# Minibinder variants against a Dehalococcoidia LigA domain protein

The target was the extradiol ring-cleavage dioxygenase LigAB LigA subunit domain-containing protein from a Dehalococcoidia bacterium.

Target sequence: MVQSRRKKREPITAEERLKRKVRILAVIARAADDSQFLARLAENPSEALNEYYTLTQEEMAALASGDIEKIESWLGKLDKRHATWLWARLSQEK

Starting binder sequence: MSEAQREALQFLRNFLKSQGYSERFINEVVEEFERSARRTGFGFRIAIRNLVSDFLSERNMRILERILARDEQ

The predicted pose of the binder on its target:
């Protein structure tokens, strides 16, 4: 009905939120598929994330520390069945 | 890349188009997930579910899940 027209009021905000999700998901998907990258991320996150220069400082800090709450605040909850070992790996001691 | 993965990417492309994103932006997003799909498919399923969870209805999520379930076969 009439309410569907509101999506155009903030196209930059909606696109910016989607871009944030894409940036973070690129790192997470690679970490899930590339064990050497995951190890680098755990050992020296600033170096591992250097190629991801579109990340904001806040995004980089959350990925580097394995701040699952912050990451999920941006992405929504991941399916635990598919993300359990990924989250365990991301939160591993450096 | 499996047929189910291609179908999921087409679903994503169609959805983003329906939301008013430019073709250029849609291509950038789809290309990122194509790279993930070519590796093992595990990261792809995590990523595509999470990308769409913020702005899909439960109905659209069920459609995507049916597509992805065929990939697990």
């Amino acid at each position: 009905m009439v309410q569907s027209r509101r999506k155009k009021r903030e196209p930059i905000t909606a696109e910016e939120r989607l871009k944030r999700k894409v940036r973070i998901l690129a790192v997470i998907a690679r970490a899930a598929d590339d064990s050497q990258f995951l190890a680098r991320l755990a050992e020296n996150p600033s170096e591992a994330l250097n190629e991801y220069y579109t990340l904001t400082q806040e995004e980089m800090a959350a990925l580097a520390s394995g701040d699952i709450e912050k990451i999920e605040s941006w992405l929504g909850k991941l399916d635990k069945r598919h993300a359990t070992w990924l989250w365990a790996r991301l939160s591993q001691e450096k | 890349m499996s047929e189910a993965q291609r179908e999921a990417l087409q679903f994503l492309r169609n959805f983003l188009k329906s939301q008013g994103y430019s073709e250029r932006f849609i291509n950038e997003v789809v290309e990122e997930f194509e790279r993930s799909a070519r590796r093992t498919g595990f990261g792809f399923r995590i990523a595509i579910r999470n990308l769409v969870s913020d702005f899909l209805s439960e109905r659209n999520m069920r459609i995507l899940e049916r597509i992805l379930a065929r990939d697990e076969q």

All structures, and all judgments of whether binding rose, fell or held, were computed rather than measured.

## 1. Positions 25 and 46

The first mutant changed phenylalanine 25 to histidine and isoleucine 46 to arginine. Binder Phe25, in helix 2, had rested against target Glu15, Leu18 and Lys19, and Ile46, in helix 3, against target His82. The predicted effect was negative, leaving the starting design as the baseline. No reliable complex emerged. Losing hydrophobic surface at either site may have been responsible.

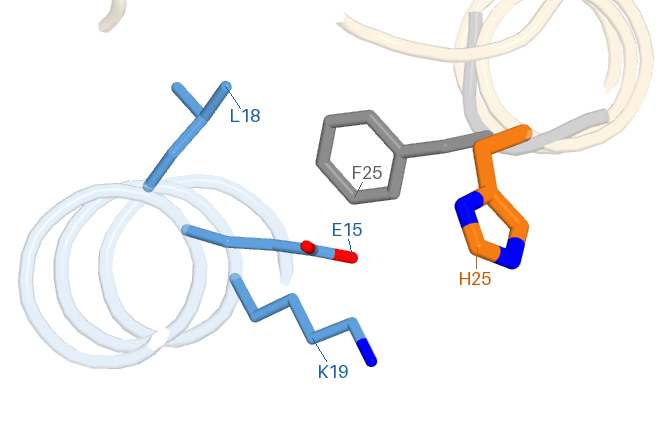
Phenylalanine 25 (gray) to histidine (orange), overlaid on the baseline pose, with target Glu15, Leu18 and Lys19 in blue. Only one of the repeated predictions is pictured each time, with dashes for its possible hydrogen bonds; some don't hold up in repeat predictions, and the text doesn't count them.

## 2. Position 18

The edit of serine 18 to glutamine altered a helix 1 residue with no persistent target contact. Its predicted effect was neutral, and it was not kept. Glutamine also made no lasting contact, which probably explains the tolerance.

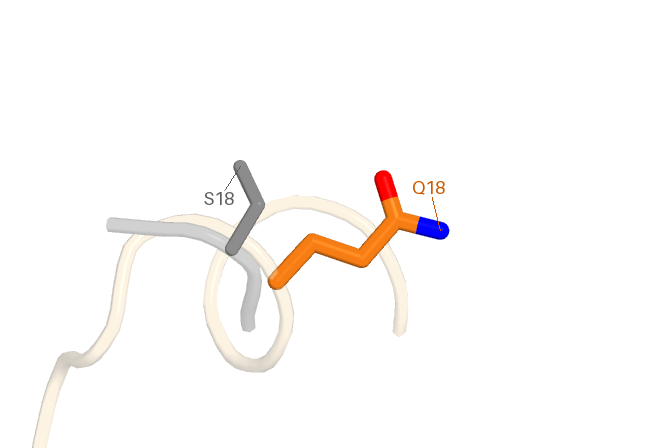
Serine 18 to glutamine, with no target residue near enough to show.

## 3. Positions 49 and 51

In helix 3, arginine 49 to serine accompanied leucine 51 to asparagine. Arg49 had only grazed target His82, whereas Leu51 lay against target Leu18, Val22 and Leu25. The pair had a negative predicted effect and was dropped. The binder could not be placed with confidence, plausibly because a polar amide suited that hydrophobic patch poorly.

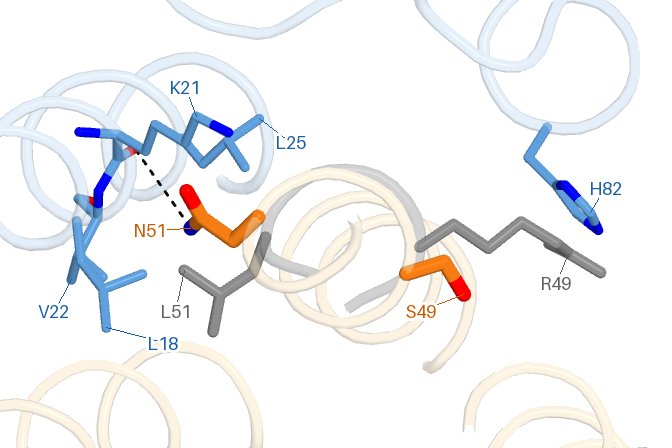
Leucine 51 to asparagine and arginine 49 to serine, with target Leu18, Lys21, Val22, Leu25 and His82.

## 4. Positions 32 and 42

This mutant combined glutamate 32 to tyrosine, in helix 2, with phenylalanine 42 to valine, in helix 3. The old residues had touched target Ala26 and His82, respectively. With a neutral predicted effect, the baseline stood. Tyr32 met target Val22 and Ala26 and hydrogen-bonded to Thr54, while binder Val42 scarcely reached target Ala32 and Asp33. A gain at one site may have offset a loss at the other.

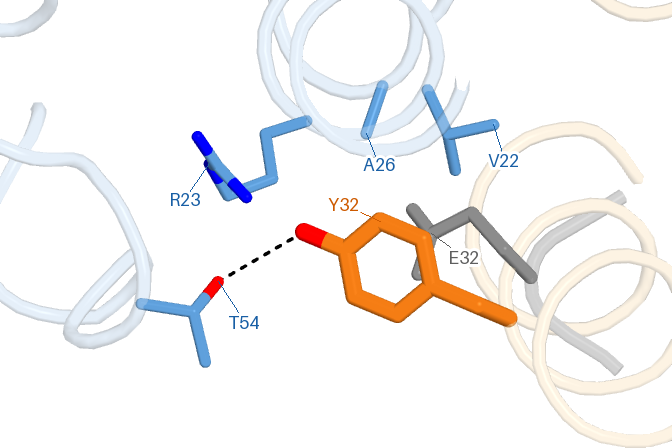
Glutamate 32 to tyrosine, with the baseline overlaid on the mutant pose, beside target Val22, Arg23, Ala26 and Thr54.

## 5. Positions 25 and 39

Helix 2 received phenylalanine 25 to glutamine and arginine 39 to histidine. Phe25 had covered target Glu15, Leu18 and Lys19, while Arg39 had no consistent partner. The predicted effect was negative, and neither edit was retained. The binding mode became uncertain, with the loss of the phenyl ring's packing the likelier cause.

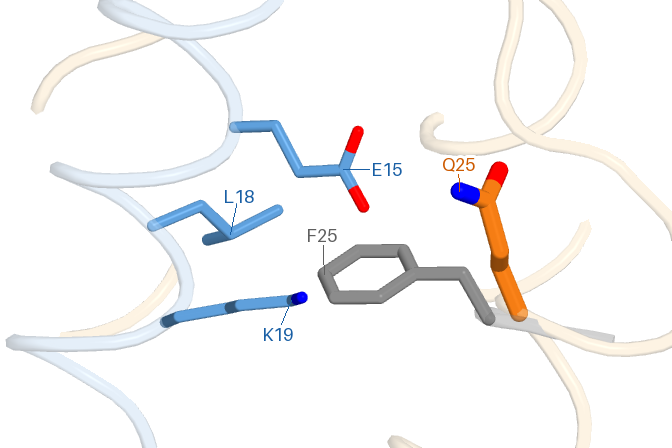
Phenylalanine 25 to glutamine, overlaid on the baseline pose, with target Glu15, Leu18 and Lys19.

## 6. Positions 33 and 44

The edits were phenylalanine 33 to serine, in helix 2, and phenylalanine 44 to lysine, in helix 3. The rings had only brushed target Leu25 and Asp33, respectively. A negative predicted effect left the baseline unchanged. No dependable pose was found. Such light contacts hardly explain this, though the rings may have supported the binder's own fold.

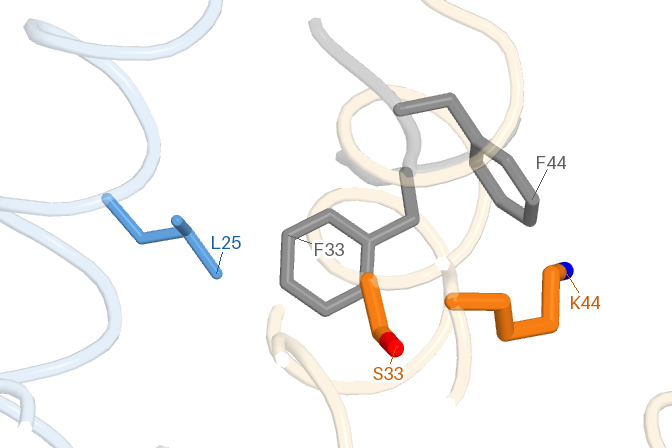
Phenylalanine 33 to serine and phenylalanine 44 to lysine, with target Leu25.

## 7. Positions 40 and 55

Two loop residues changed, threonine 40 to serine and phenylalanine 55 to leucine. Thr40 had touched and hydrogen-bonded to target Asp33, and Phe55 had leaned on target Leu18. The predicted effect was positive, and this mutant became the baseline. Ser40 preserved both interactions, consistent with its retained hydroxyl, while Leu55 only skimmed target Leu18. The contacts did not explain the gain.

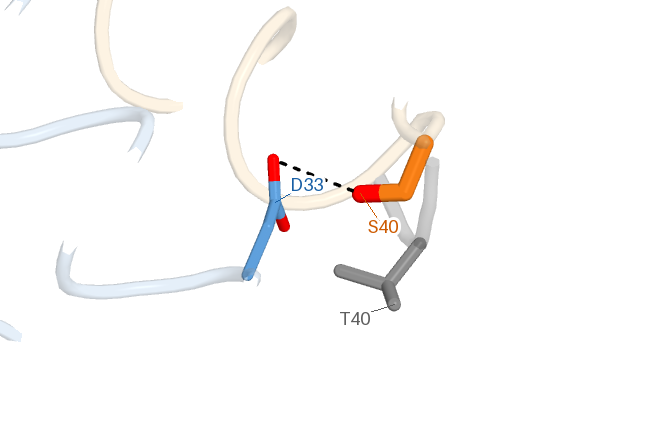
Threonine 40 to serine, beside target Asp33.

## 8. Positions 25 and 42

Phenylalanine 25 to threonine was paired with phenylalanine 42 to arginine. The first ring had contacted target Glu15, Leu18 and Lys19, and the second target Ala32 and His82. Together the edits had a positive predicted effect, and both were carried forward.

Thr25 touched target Glu15 and Lys19 and hydrogen-bonded to Glu15. Binder Arg42 hydrogen-bonded to the backbone of target Ala32 and lay against target Trp85. Elsewhere, binder Ser22 gained a hydrogen bond to target Glu15, and binder Tyr21 and Val29 reached target Ala14 and Leu18, respectively, although binder Leu51 lost a backbone hydrogen bond to target Lys21. Well-placed donors may have suited these polar edges of the site, but neither edit was tested alone.

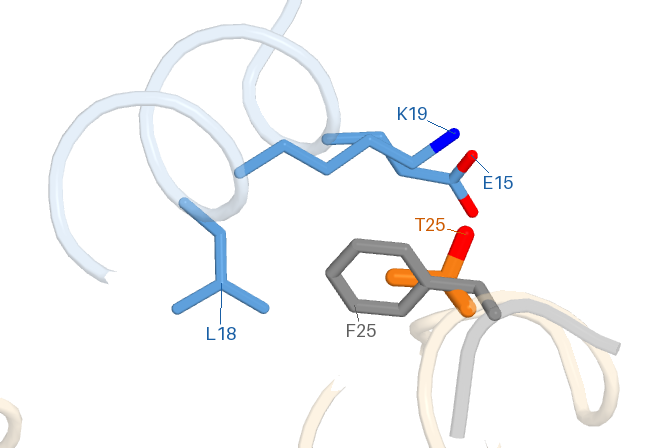
Phenylalanine 25 to threonine, with target Glu15, Leu18 and Lys19.

## 9. Positions 39 and 47

This mutant carried arginine 39 to glutamine and alanine 47 to isoleucine. Arg39 had lain against target Arg30 despite their like charges, and Ala47, in helix 3, had lightly touched target Leu25 and Ala29. The predicted effect proved negative, so the baseline held.

Gln39 only grazed target Arg30 and Tyr52, while Ile47 pressed on target Leu25, Ala26 and Ala29. Despite gains elsewhere, binder Gly43 lost its backbone hydrogen bond to target Asp33, and binder Leu51 its packing against target Leu25. Isoleucine's bulk may have displaced these neighbors.

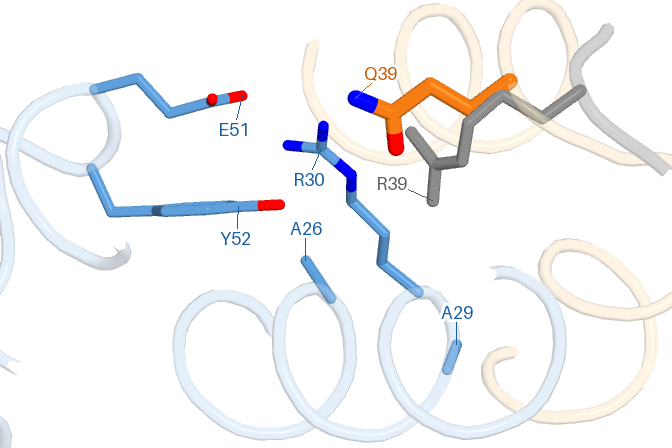
Arginine 39 to glutamine, with target Ala26, Ala29, Arg30, Glu51 and Tyr52.

## 10. Positions 16 and 40

Leucine 16 to lysine, in helix 1, came with serine 40 to histidine. Leu16 had contacted target Leu18, and Ser40 had hydrogen-bonded to target Asp33. The predicted effect was strongly negative, and both edits were discarded.

Lys16 still met target Leu18, but binder Leu51 no longer did. His40 touched target Arg30 and Asp33 without the hydrogen bond, and binder Arg39 lost its packing against Arg30. A charge beside the hydrophobic patch and a ring replacing a small hydroxyl could each have contributed.

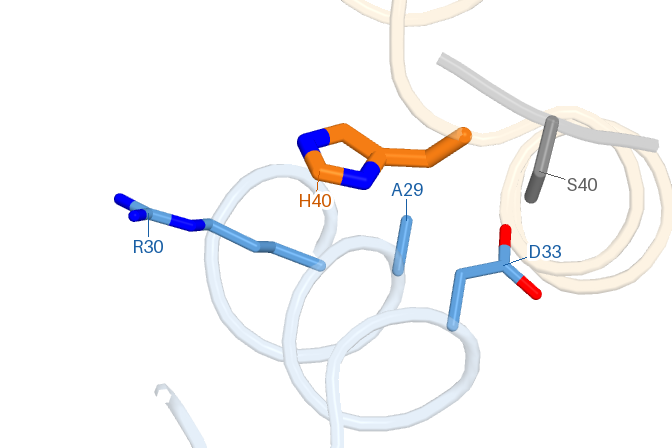
Serine 40 to histidine, with target Ala29, Arg30 and Asp33.

## 11. Positions 42 and 43

Adjacent helix 3 residues changed, arginine 42 to isoleucine and glycine 43 to tryptophan. Arg42 had engaged target Trp85 and the Ala32 backbone, and the Gly43 backbone had hydrogen-bonded to target Asp33. The baseline was kept because the predicted effect was negative. Trp43 spread over target Ala29, Ala32, Asp33 and His82, but Ile42 found no stable partner. The added packing apparently did not repay the lost hydrogen bonds.

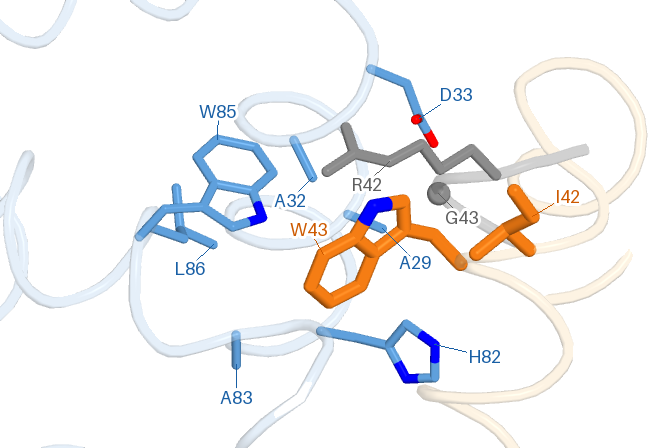
Glycine 43 to tryptophan and arginine 42 to isoleucine, with target residues including Ala29, Ala32, Asp33, His82 and Trp85.

## 12. Positions 33 and 54

Phenylalanine 33 to tyrosine was combined with aspartate 54 to lysine. Phe33 had rested on target Val22, and Asp54, in a loop, had formed a salt bridge with target Lys21. This mutant's predicted effect was negative, and it was set aside. Tyr33 kept the contact, whereas Lys54 hydrogen-bonded to the backbone of target Lys77. The charge reversal removed the salt bridge, a likely cost.

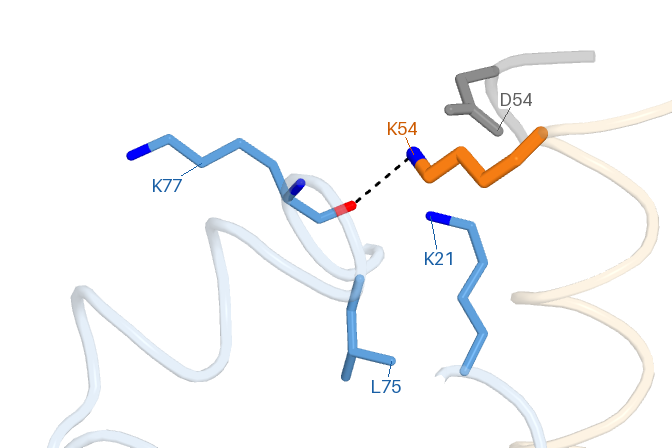
Aspartate 54 to lysine, with target Lys21, Leu75 and Lys77.

## 13. Positions 25 and 42

The edits were threonine 25 to phenylalanine and arginine 42 to asparagine. The old side chains had hydrogen-bonded to target Glu15 and the target Ala32 backbone, respectively. Their replacement had a negative predicted effect and was not adopted. Phe25 again covered target Glu15, Leu18 and Lys19, while Asn42 scarcely reached target Asp33. Losing these hydrogen bonds probably outweighed the restored ring packing.

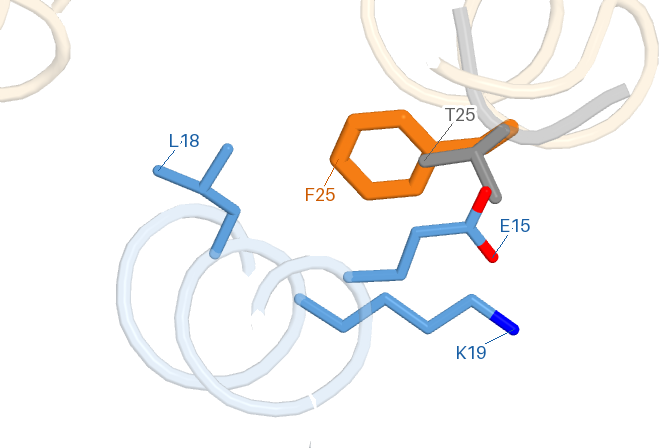
Threonine 25 to phenylalanine, with target Glu15, Leu18 and Lys19.

## 14. Positions 42 and 54

Arginine 42 to tryptophan accompanied aspartate 54 to glutamine. Arg42 had engaged target Ala32 and Trp85, and Asp54 had paired with target Lys21. The predicted effect was negative, leaving the baseline in place. Trp42 lay against target Asp33, while Gln54 touched target Gly76 and hydrogen-bonded to the backbones of target Leu75 and Lys77. These contacts seemed poor substitutes for those of the charged residues.

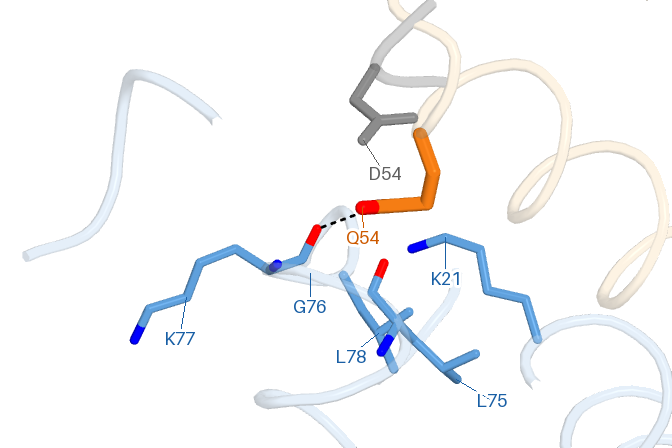
Aspartate 54 to glutamine, with target Lys21, Leu75, Gly76, Lys77 and Leu78.

## 15. Positions 28 and 39

Helix 2 received glutamate 28 to asparagine and arginine 39 to tyrosine. Glu28 had formed a salt bridge with target Lys19, and Arg39 had adjoined target Arg30. Neither edit was kept, as the predicted effect was negative. Asn28 only brushed target Lys19, and Tyr39 stayed against target Arg30. Any relief of charge repulsion was probably smaller than the cost of the lost salt bridge.

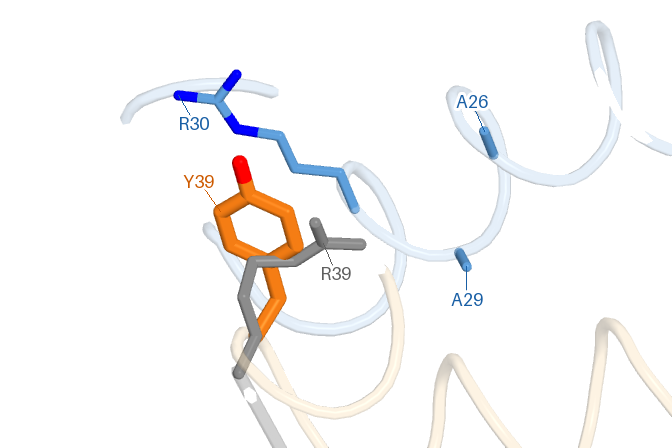
Arginine 39 to tyrosine, with target Ala26, Ala29 and Arg30.

## 16. Position 33

A single edit, phenylalanine 33 to leucine, replaced the ring resting on target Val22. The predicted effect was strongly positive, and the mutant became the baseline.

Leu33 kept that contact, but the binder shifted. Its Glu28 and Val29 gained packing against target Lys19, its Glu32 moved from target Ala26 to Arg23, and its Gly43 lost the backbone hydrogen bond to target Asp33. A smaller but still hydrophobic side chain may have let helix 2 seat more favorably.

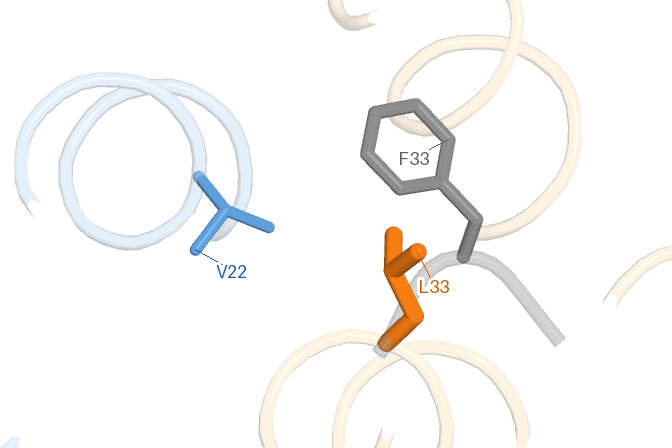
Phenylalanine 33 to leucine, beside target Val22.

## Final design and target preferences

Mutant 16 ranked best overall, with predicted binding far better than that of the starting design. It differed from the start by Thr25, Leu33, Ser40, Arg42 and Leu55.

Final binder sequence: MSEAQREALQFLRNFLKSQGYSERTINEVVEELERSARRSGRGFRIAIRNLVSDLLSERNMRILERILARDEQ

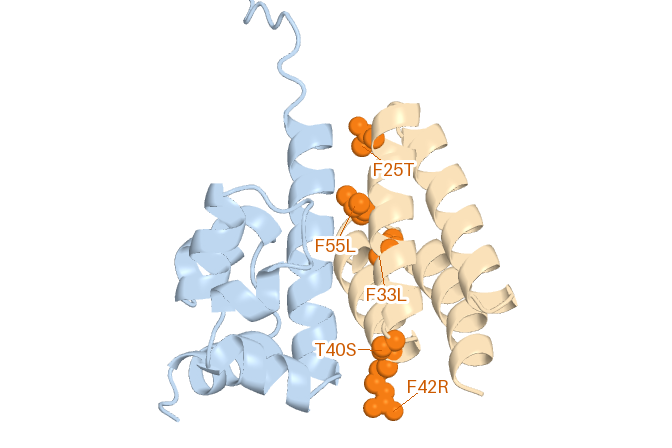
The final complex, with the target pale blue, the binder pale orange and side chains that differ from the start as orange spheres.

The predictions favored a hydrophobic center, with binder Leu16, Val29, Leu33 and Leu51 covering target Leu18, Val22 and Leu25. Leucine over phenylalanine at binder position 33 was the only gain isolated by a single edit. The other preferences were inferred from paired edits and the confidently modelled final interface.

Around this center, the predictions favored complementary polar groups. The small hydroxyl residues Ser22 and Thr25 of the binder met target Glu15, and its Ser40 met target Asp33. Binder Glu28 and Asp54 paired with target Lys19 and Lys21, respectively. In the final model, binder Arg39 and Arg42 likewise formed salt bridges with target Glu51 and Asp33.

The predictions disfavored mutants with polar or charged residues at binder positions 16, 33 or 51, added bulk at 40, 43 or 47, or no acid at 28 or 54. Polarity alone did not appear sufficient at position 25, where the histidine and glutamine mutants ranked lower, and every mutant that replaced Arg39 or Arg42 fell below its baseline.